Tuning a minibinder against an MqsA family antitoxin

The binder covers a mixed surface on its target, a type II toxin-antitoxin system MqsA family antitoxin from the Bacteroidota/Chlorobiota group. The site combines a helical face bearing aliphatic and acidic side chains, neighbouring strands, and loops that carry aromatic rings.

Target sequence: MMKKFEYCFLCSGVLVGQQVTKIQTWKGELVGIIENVPAWVCNQCGERYYDAPTLEKIDVLLSKREQPKKNLIVPAYEF

Starting minibinder, 67 residues: SEEASAAIAAWAAAVDEQEDGEGRDVANVKIPPRILSLMSPSARRLIDRLRRRRGRTSIREVLPALL

Here is the predicted structure of the unmutated complex.
């Protein structure tokens, strides 16, 4: 599925294809969590990269037309 | 081309180092005309689509889609 990218664009570490959990924010606020997202992940710095089909799917999942699989309860703390 | 891809990647990495939070979002980042001219039509269409959605995707994370 994913194109061949061998090296991280930031640090030149090795990119490894894997599925990740993506935490999506908007203006600094949590708006969603997407599980099993295919990505290249740098084994040196941990940076994650996504291709166009994946980004399009994320857009669809986060639109208000999709129903979430589940909702998570996450504690929030005041400093 | 390989040279175009390298230029786009170098620019995106520089943006990532100079900006934080919202500044790195595709919707907020200023893309130099030189960099835009190196992008394929499909890459430019992706940028336009992501900008209309208003932020949630950093420019560095989308590099593979632009190359």
């Amino acid at each position: 599925m994913m194109k061949k990218f061998e090296y991280c664009f930031l640090c030149s570490g090795v990119l490894v294809g894997q599925q990740v959990t993506k935490i999506q924010t908007w203006k600094g606020e949590l708006v969603g969590i997407i599980e099993n997202v295919p990505a290249w992940v740098c084994n040196q710095c941990g940076e994650r990269y996504y291709d166009a089909p994946t980004l399009e799917k994320i857009d669809v999942l986060l639109s208000k037309r999709e129903q979430p699989k589940k909702n998570l309860i996450v504690p929030a703390y005041e400093f | 081309s390989e040279e175009a891809s390298a230029a786009i990647a170098a620019w995106a990495a520089a943006v990532d180092e100079q900006e934080d939070g919202e500044g790195r979002d595709v919707a907020n980042v200023k893309i130099p005309p030189r960099i835009l001219s190196l992008m394929s039509p499909s890459a430019r269409r992706l940028i336009d689509r992501l900008r209309r959605r208003r932020g949630r995707t950093s420019i560095r994370e989308v590099l593979p889609a632009l190359l």

At the outset, the binder engages mainly through its fourth helix. There, L63 and P64 lie against target F9, R60 forms a salt bridge with target E47, and E61 pairs its backbone with that of target Y50. In the preceding loop, R53 meets target D59 and R54 rests on target W26.

All structures and outcomes described here are computed predictions, and none comes from an experiment. Each variant is compared with the incumbent, the best design so far, and its mutations are carried forward only if it ranks better. Residues belong to the binder unless identified as the target's.

1. E22D ranks worse than the starting design. E22 sits in a loop and has no steady contact with the target. Aspartate keeps the charge on a side chain one carbon shorter, yet the variant cannot be placed on the target with confidence. The contacts do not explain this sensitivity.

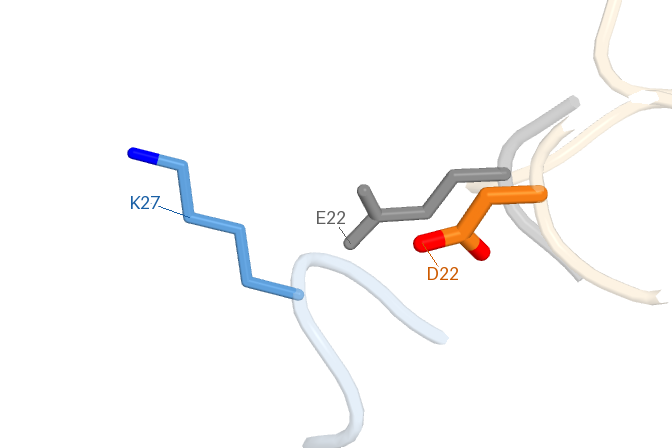
E22D is shown with target K27, with the old side chain gray, the new one orange and the target blue, as in all the close-ups. Throughout, dashed lines are the polar contacts of just the one model drawn; the text counts only contacts that most of the models share.

2. With L63W, the design ranks worse. The leucine, on the fourth helix, makes a hydrophobic contact with target F9, whereas the tryptophan variant has no dependable binding mode. An indole is also largely nonpolar, so the likely trouble is its size or shape.

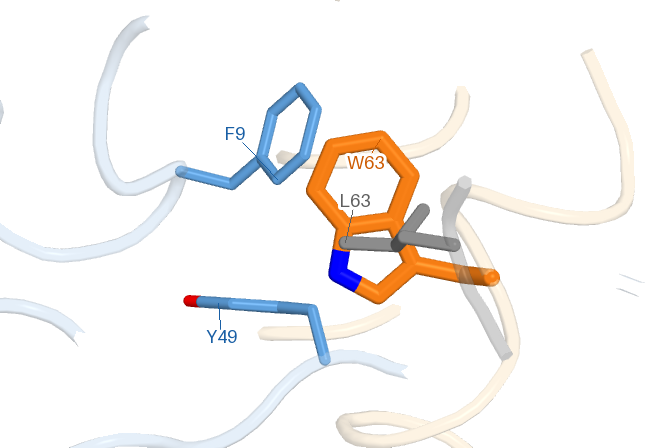
L63W is shown with target F9 and Y49.

3. L63Q also ranks worse. Glutamine is closer to leucine in size but would bring a polar amide up to target F9, and the binder's placement again becomes uncertain. Taken together, the two substitutions suggest that this spot prefers a nonpolar side chain of moderate size.

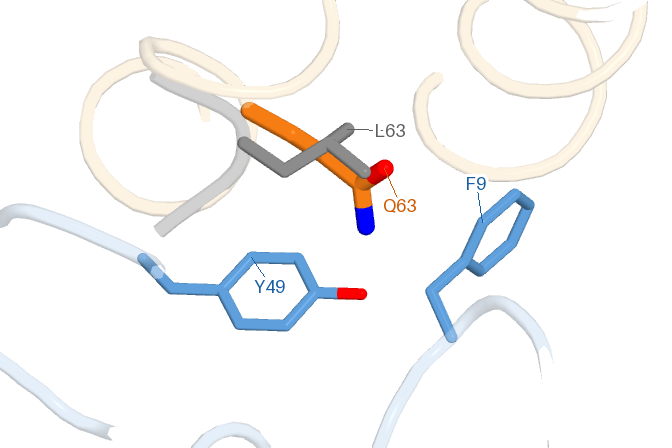
L63Q appears beside target F9 and Y49.

4. R56S ranks far better and becomes the incumbent. In the loop before the fourth helix, the arginine only grazes target K22, Q24 and T25. The serine hydroxyl hydrogen-bonds to the backbone of target I23 and T25 and to that threonine's side chain, while the serine backbone bonds to target K22 and T25. A short polar residue apparently lets the loop settle against the strand. Elsewhere, E22 gains contacts with target K27 and G28, while R53 loses its packing against target D59 and A65 leaves target D51.

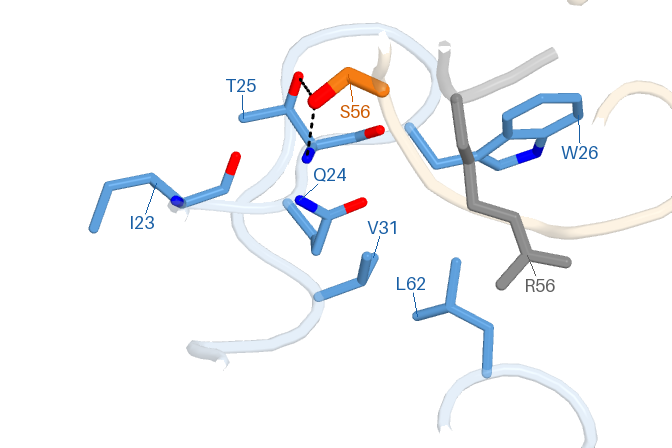
R56S is shown with target I23, Q24, T25, W26, V31 and L62.

5. Adding G55W gives a design that ranks better, and it takes over as incumbent. The loop glycine only skims the surface, but tryptophan lies across target Q24, L55, I58, D59 and L62 and hydrogen-bonds to the aspartate. Covering this largely hydrophobic helical face probably accounts for the gain. A65 also regains target D51 and the L67 backbone bonds to target K3, though E22 gives up its recent contacts.

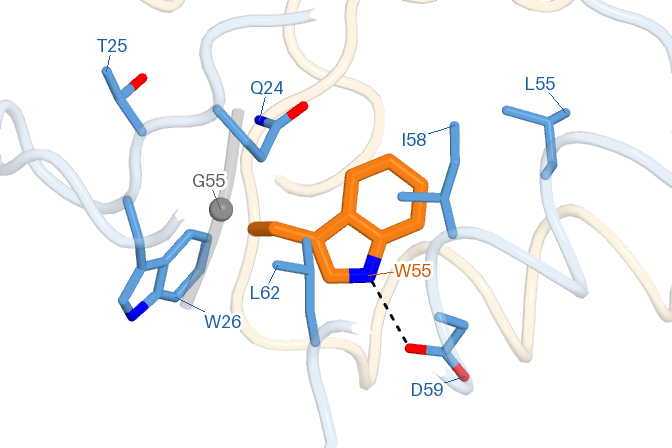
G55W is shown among target Q24, W26, L55, I58, D59 and L62.

6. D20E/R54M/W55G ranks better. Loop position 54 switches from target W26, where the arginine lay, to target L55, I58 and D59, so methionine covers much of what the tryptophan vacates. The restored G55 makes a backbone hydrogen bond to target Q24, and position 20 has no steady contact before or after. A27, L46 and L50 gain target W26, A52 and L55 respectively, while S56 and L67 lose some backbone bonding. Methionine plausibly suits the hydrophobic patch, but this variant isolates no single mutation. The new incumbent carries D20E/R54M/R56S relative to the start.

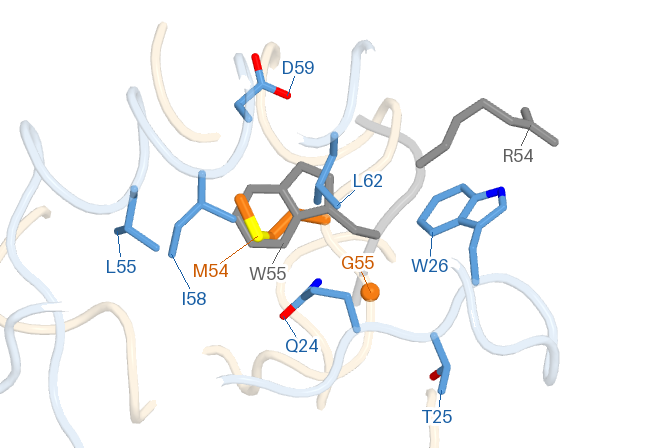
W55G and R54M are shown with target Q24, W26, L55, I58, D59 and L62.

7. The combination R52V/G55A/E61L ranks far worse. In the incumbent, R52 on the third helix just brushes target W26, while G55 and E61 make backbone hydrogen bonds to target Q24 and Y50 respectively. The variant has no reliable position on the target. A methyl group could crowd the loop, or leucine could disturb the fourth helix's approach, but these effects cannot be separated.

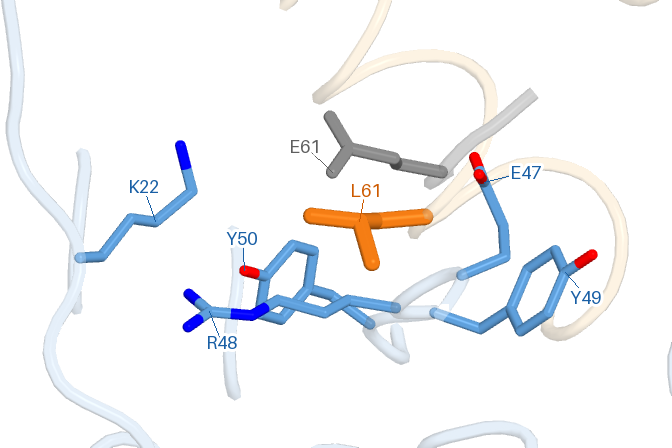
E61L, with the variant laid onto the earlier design's pose, is shown with target K22, E47, R48, Y49 and Y50.

8. M54K ranks far worse. Lysine abandons target L55, I58 and D59 and turns to target W26, as the original arginine did, and G55 loses its bond to target Q24. Both positive side chains tried here thus miss the hydrophobic patch, despite the aspartate beside it. This single mutation supports the idea that methionine contributes to the gain in variant 6.

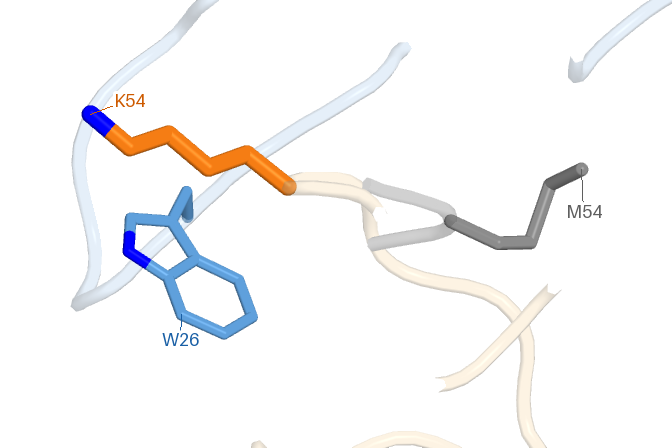
M54K is shown with target W26, with the old binder laid onto the new pose.

9. For G55H, the ranking is worse. Histidine keeps the backbone bond to target Q24 and adds contact with target W26. However, A27 loses that same tryptophan, and P64 and A65 part from target D51. The ring may shift the binder at a cost that new contacts with target K22 and K27 do not repay. Bulk helped here in variant 5, but methionine did not yet occupy the nearby patch.

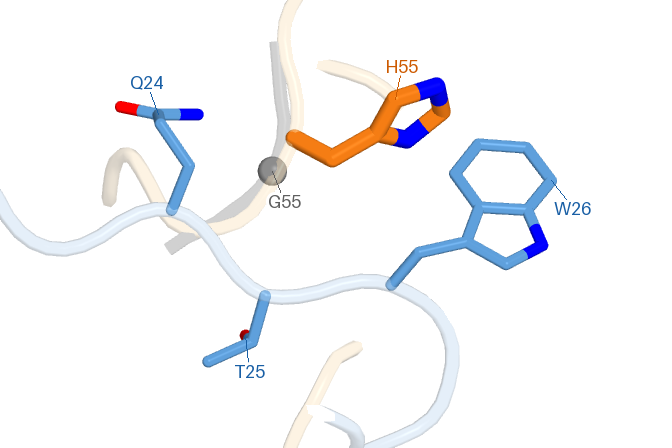
G55H appears with target Q24, T25 and W26.

10. E61W ranks far worse. The glutamate sits close to target E47, so removing its charge might be expected to relieve repulsion. Yet E61 also lies against target Y50 and bonds to its backbone, and with tryptophan no convincing complex emerges. The large ring may obstruct that close approach, though the loss of glutamate itself could also matter.

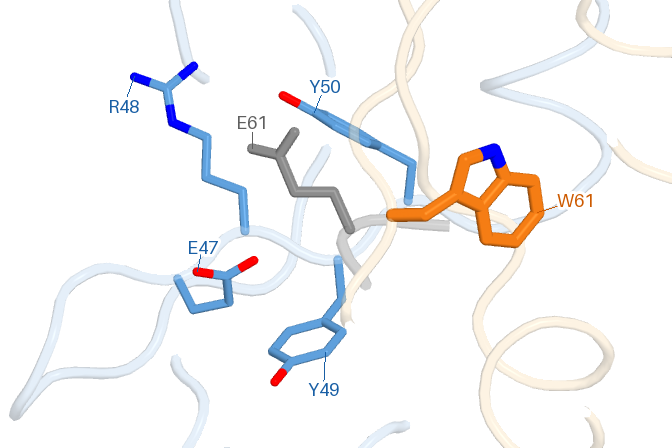
E61W is shown with target E47, R48, Y49 and Y50.

11. With I47L/M54P/S56R, the design ranks far worse, and its placement is uncertain. I47, on the third helix, has no steady target contact, but M54 covers the hydrophobic patch and S56 bonds to target K22 and T25. Proline restricts the backbone and lacks methionine's reach, while arginine removes the small hydroxyl-bearing side chain. Either loop mutation could explain the drop.

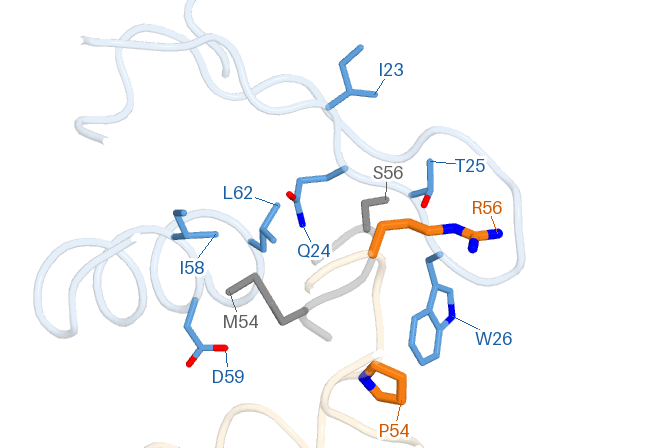
S56R and M54P are shown with target I23, Q24, T25, W26, I58, D59 and L62.

12. A13W/T57F/V62A ranks far worse. On the first helix, W13 reaches target F9 and L10, which alanine did not. In the loop, though, position 57 exchanges a hydrogen bond to target K22 for a glancing touch on target L55. On the fourth helix, A62 only grazes that leucine, against which valine had rested. G55 also loses its bond to target Q24. These losses seem to outweigh the added contacts, with no one mutation singled out.

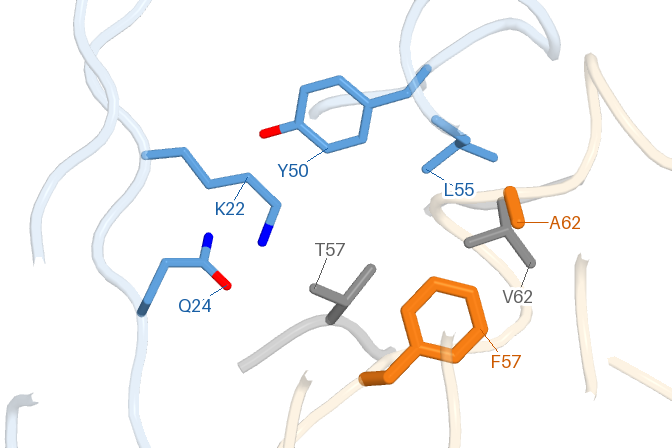
V62A and T57F are shown with target K22, Q24, Y50 and L55.

13. S56R alone ranks far worse. Serine's hydrogen bonds to target K22 and T25 give way to a complex that cannot be modelled with confidence. This reversal mirrors variant 4 and shows that serine still matters with M54 present. It is also enough to produce a large drop like that in variant 11, so the other mutations there remain unjudged.

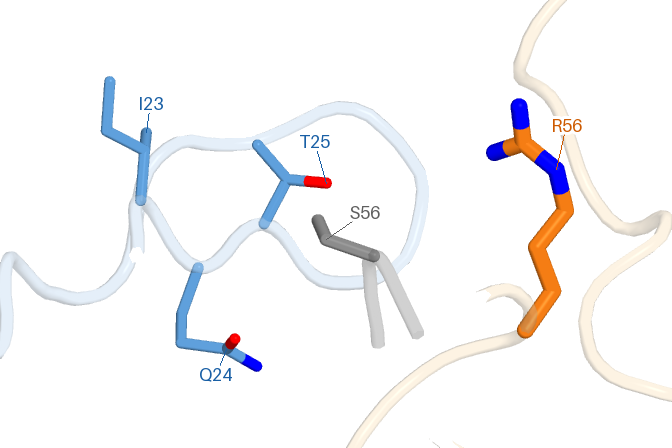
S56R, with the variant laid onto the earlier design's pose, is shown with target I23, Q24 and T25.

14. The variant A13L/L46Y/L67I ranks far worse. L13 gains target F9 and L10. Y46, on the third helix, keeps leucine's contacts with target A52 and E56 and adds a hydrogen bond to the glutamate. The terminal I67 touches target F5 as well as F9. These local gains do not explain the result. A possible cause lies elsewhere, as S56 loses hydrogen bonds to target K22 and T25 and A65 leaves target D51.

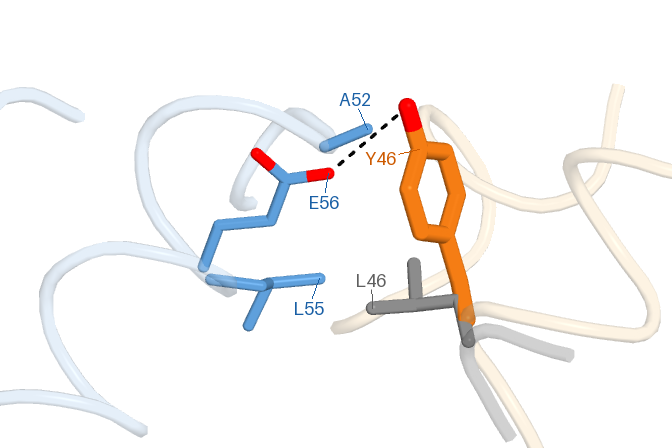
L46Y appears with target A52, L55 and E56.

15. R49Y/R60I/E61A ranks far worse, with no trustworthy arrangement on the target. In the incumbent, R49 on the third helix forms a salt bridge with target E56, R60 does so with target E47, and E61 lies against target Y50. Neutral replacements cannot keep those charge pairs, which is a plausible cause, although trimming position 61 may also contribute.

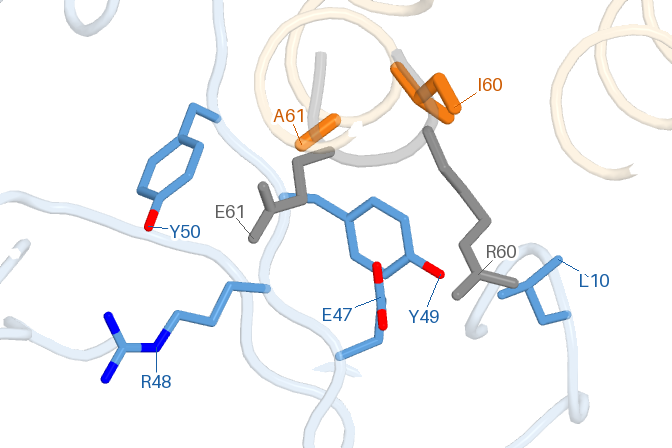
E61A and R60I, with the variant laid onto the earlier design's pose, are shown with target L10, E47, R48, Y49 and Y50.

16. A65M yields a design that ranks far worse. The alanine, on the fourth helix, sits against target D51 and A52. Methionine keeps the latter but trades the aspartate for target L55. Other contacts rearrange, with A27 leaving target W26, R53 leaving target L62, and M54 moving from target D59 to L62. The longer side chain probably nudges the binder out of a close fit.

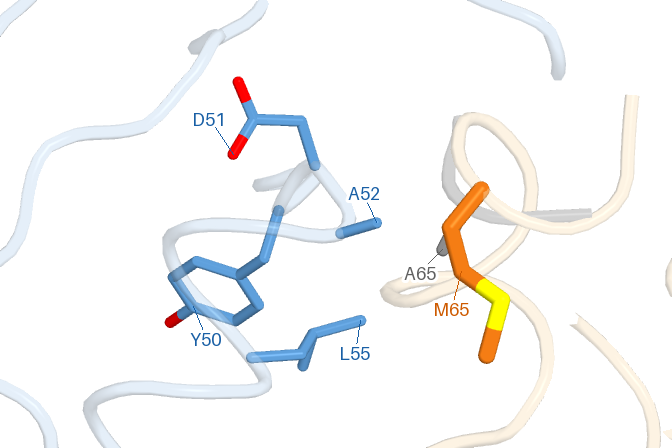
A65M is shown with target Y50, D51, A52 and L55.

17. R60G ranks far worse. Arginine lays its long side chain against target L10 and pairs its charge with target E47. Glycine can do neither and tends to destabilize helices, and the predicted complex becomes unreliable. Lost contacts and a looser fourth helix are both reasonable explanations.

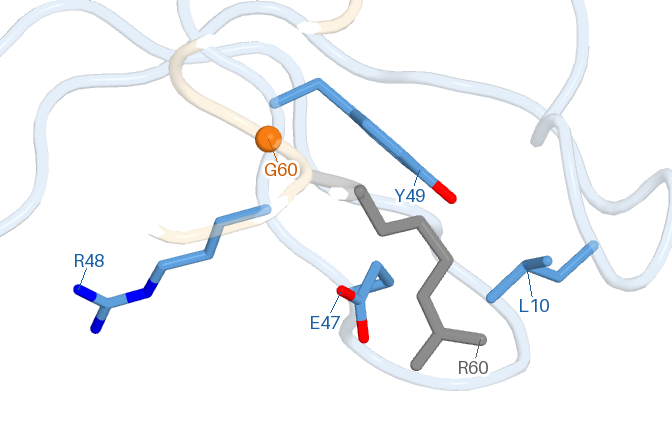
R60G, with the variant laid onto the earlier design's pose, is shown with target L10, E47, R48 and Y49.

18. With L50A/M54F/E61L, the ranking is far worse, and no clear binding mode is found. In the incumbent, L50 on the third helix joins M54 against target L55, while E61 meets target Y50. Alanine shortens one hydrophobic side chain and phenylalanine stiffens the other, which may spoil their fit. E61L also appears in variant 7 but is never tested alone, so its share is unknown.

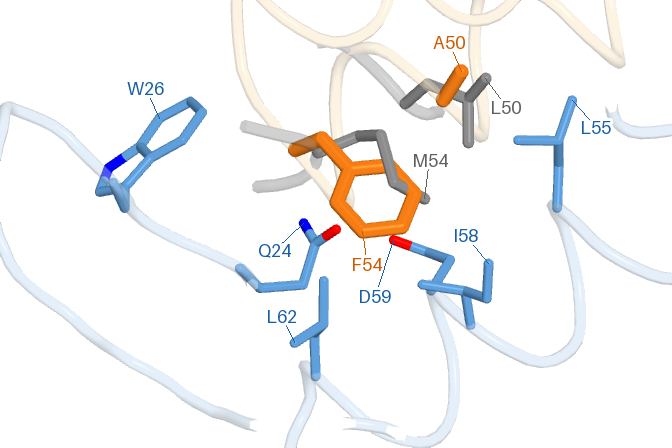
M54F and L50A, with the variant laid onto the earlier design's pose, are shown with target Q24, W26, L55, I58, D59 and L62.

The best design overall is variant 6, which carries D20E/R54M/R56S. It ranks far better than the starting design, and its interface is predicted with confidence.

Final sequence: SEEASAAIAAWAAAVDEQEEGEGRDVANVKIPPRILSLMSPSARRLIDRLRRRMGSTSIREVLPALL

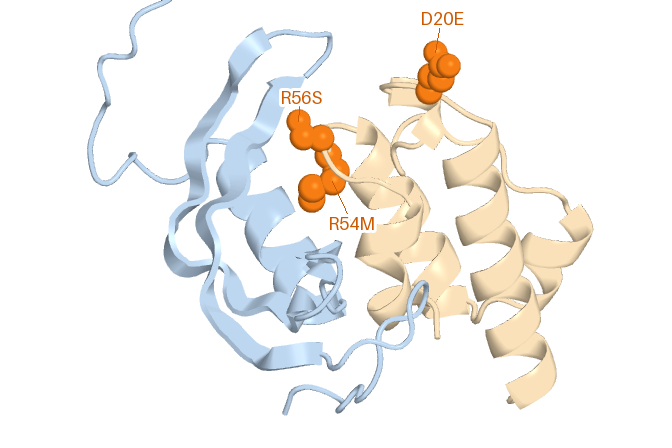
The whole final complex is shown with the target pale blue, the binder pale orange and the side chains changed by D20E/R54M/R56S as orange spheres.

Against this target, the predictions favor a binder loop that serves two neighbouring surfaces. A small polar serine at 56 hydrogen-bonds to the target strand from K22 to T25, supported by G55 and T57. A flexible hydrophobic methionine at 54 covers target L55 and I58, with L50 and V62 alongside. Around this centre, the favored design keeps R49, R53 and R60 paired with target E56, D59 and E47 respectively. Its fourth helix holds E61 against target Y50, the nonpolar L63 and P64 against target F9, and a small alanine at 65. D20E has no demonstrated role.

The predictions disfavor a positive side chain at 54, arginine at 56, histidine at 55 once M54 is present, tryptophan or glutamine at 63, and methionine at 65. Every variant that replaces R60 or E61 ranks far worse, and even shortening E22 carries a cost. Extra hydrophobic contacts are not favored when they come with the loss of the loop's hydrogen bonds and a shift away from the fit built around M54 and S56.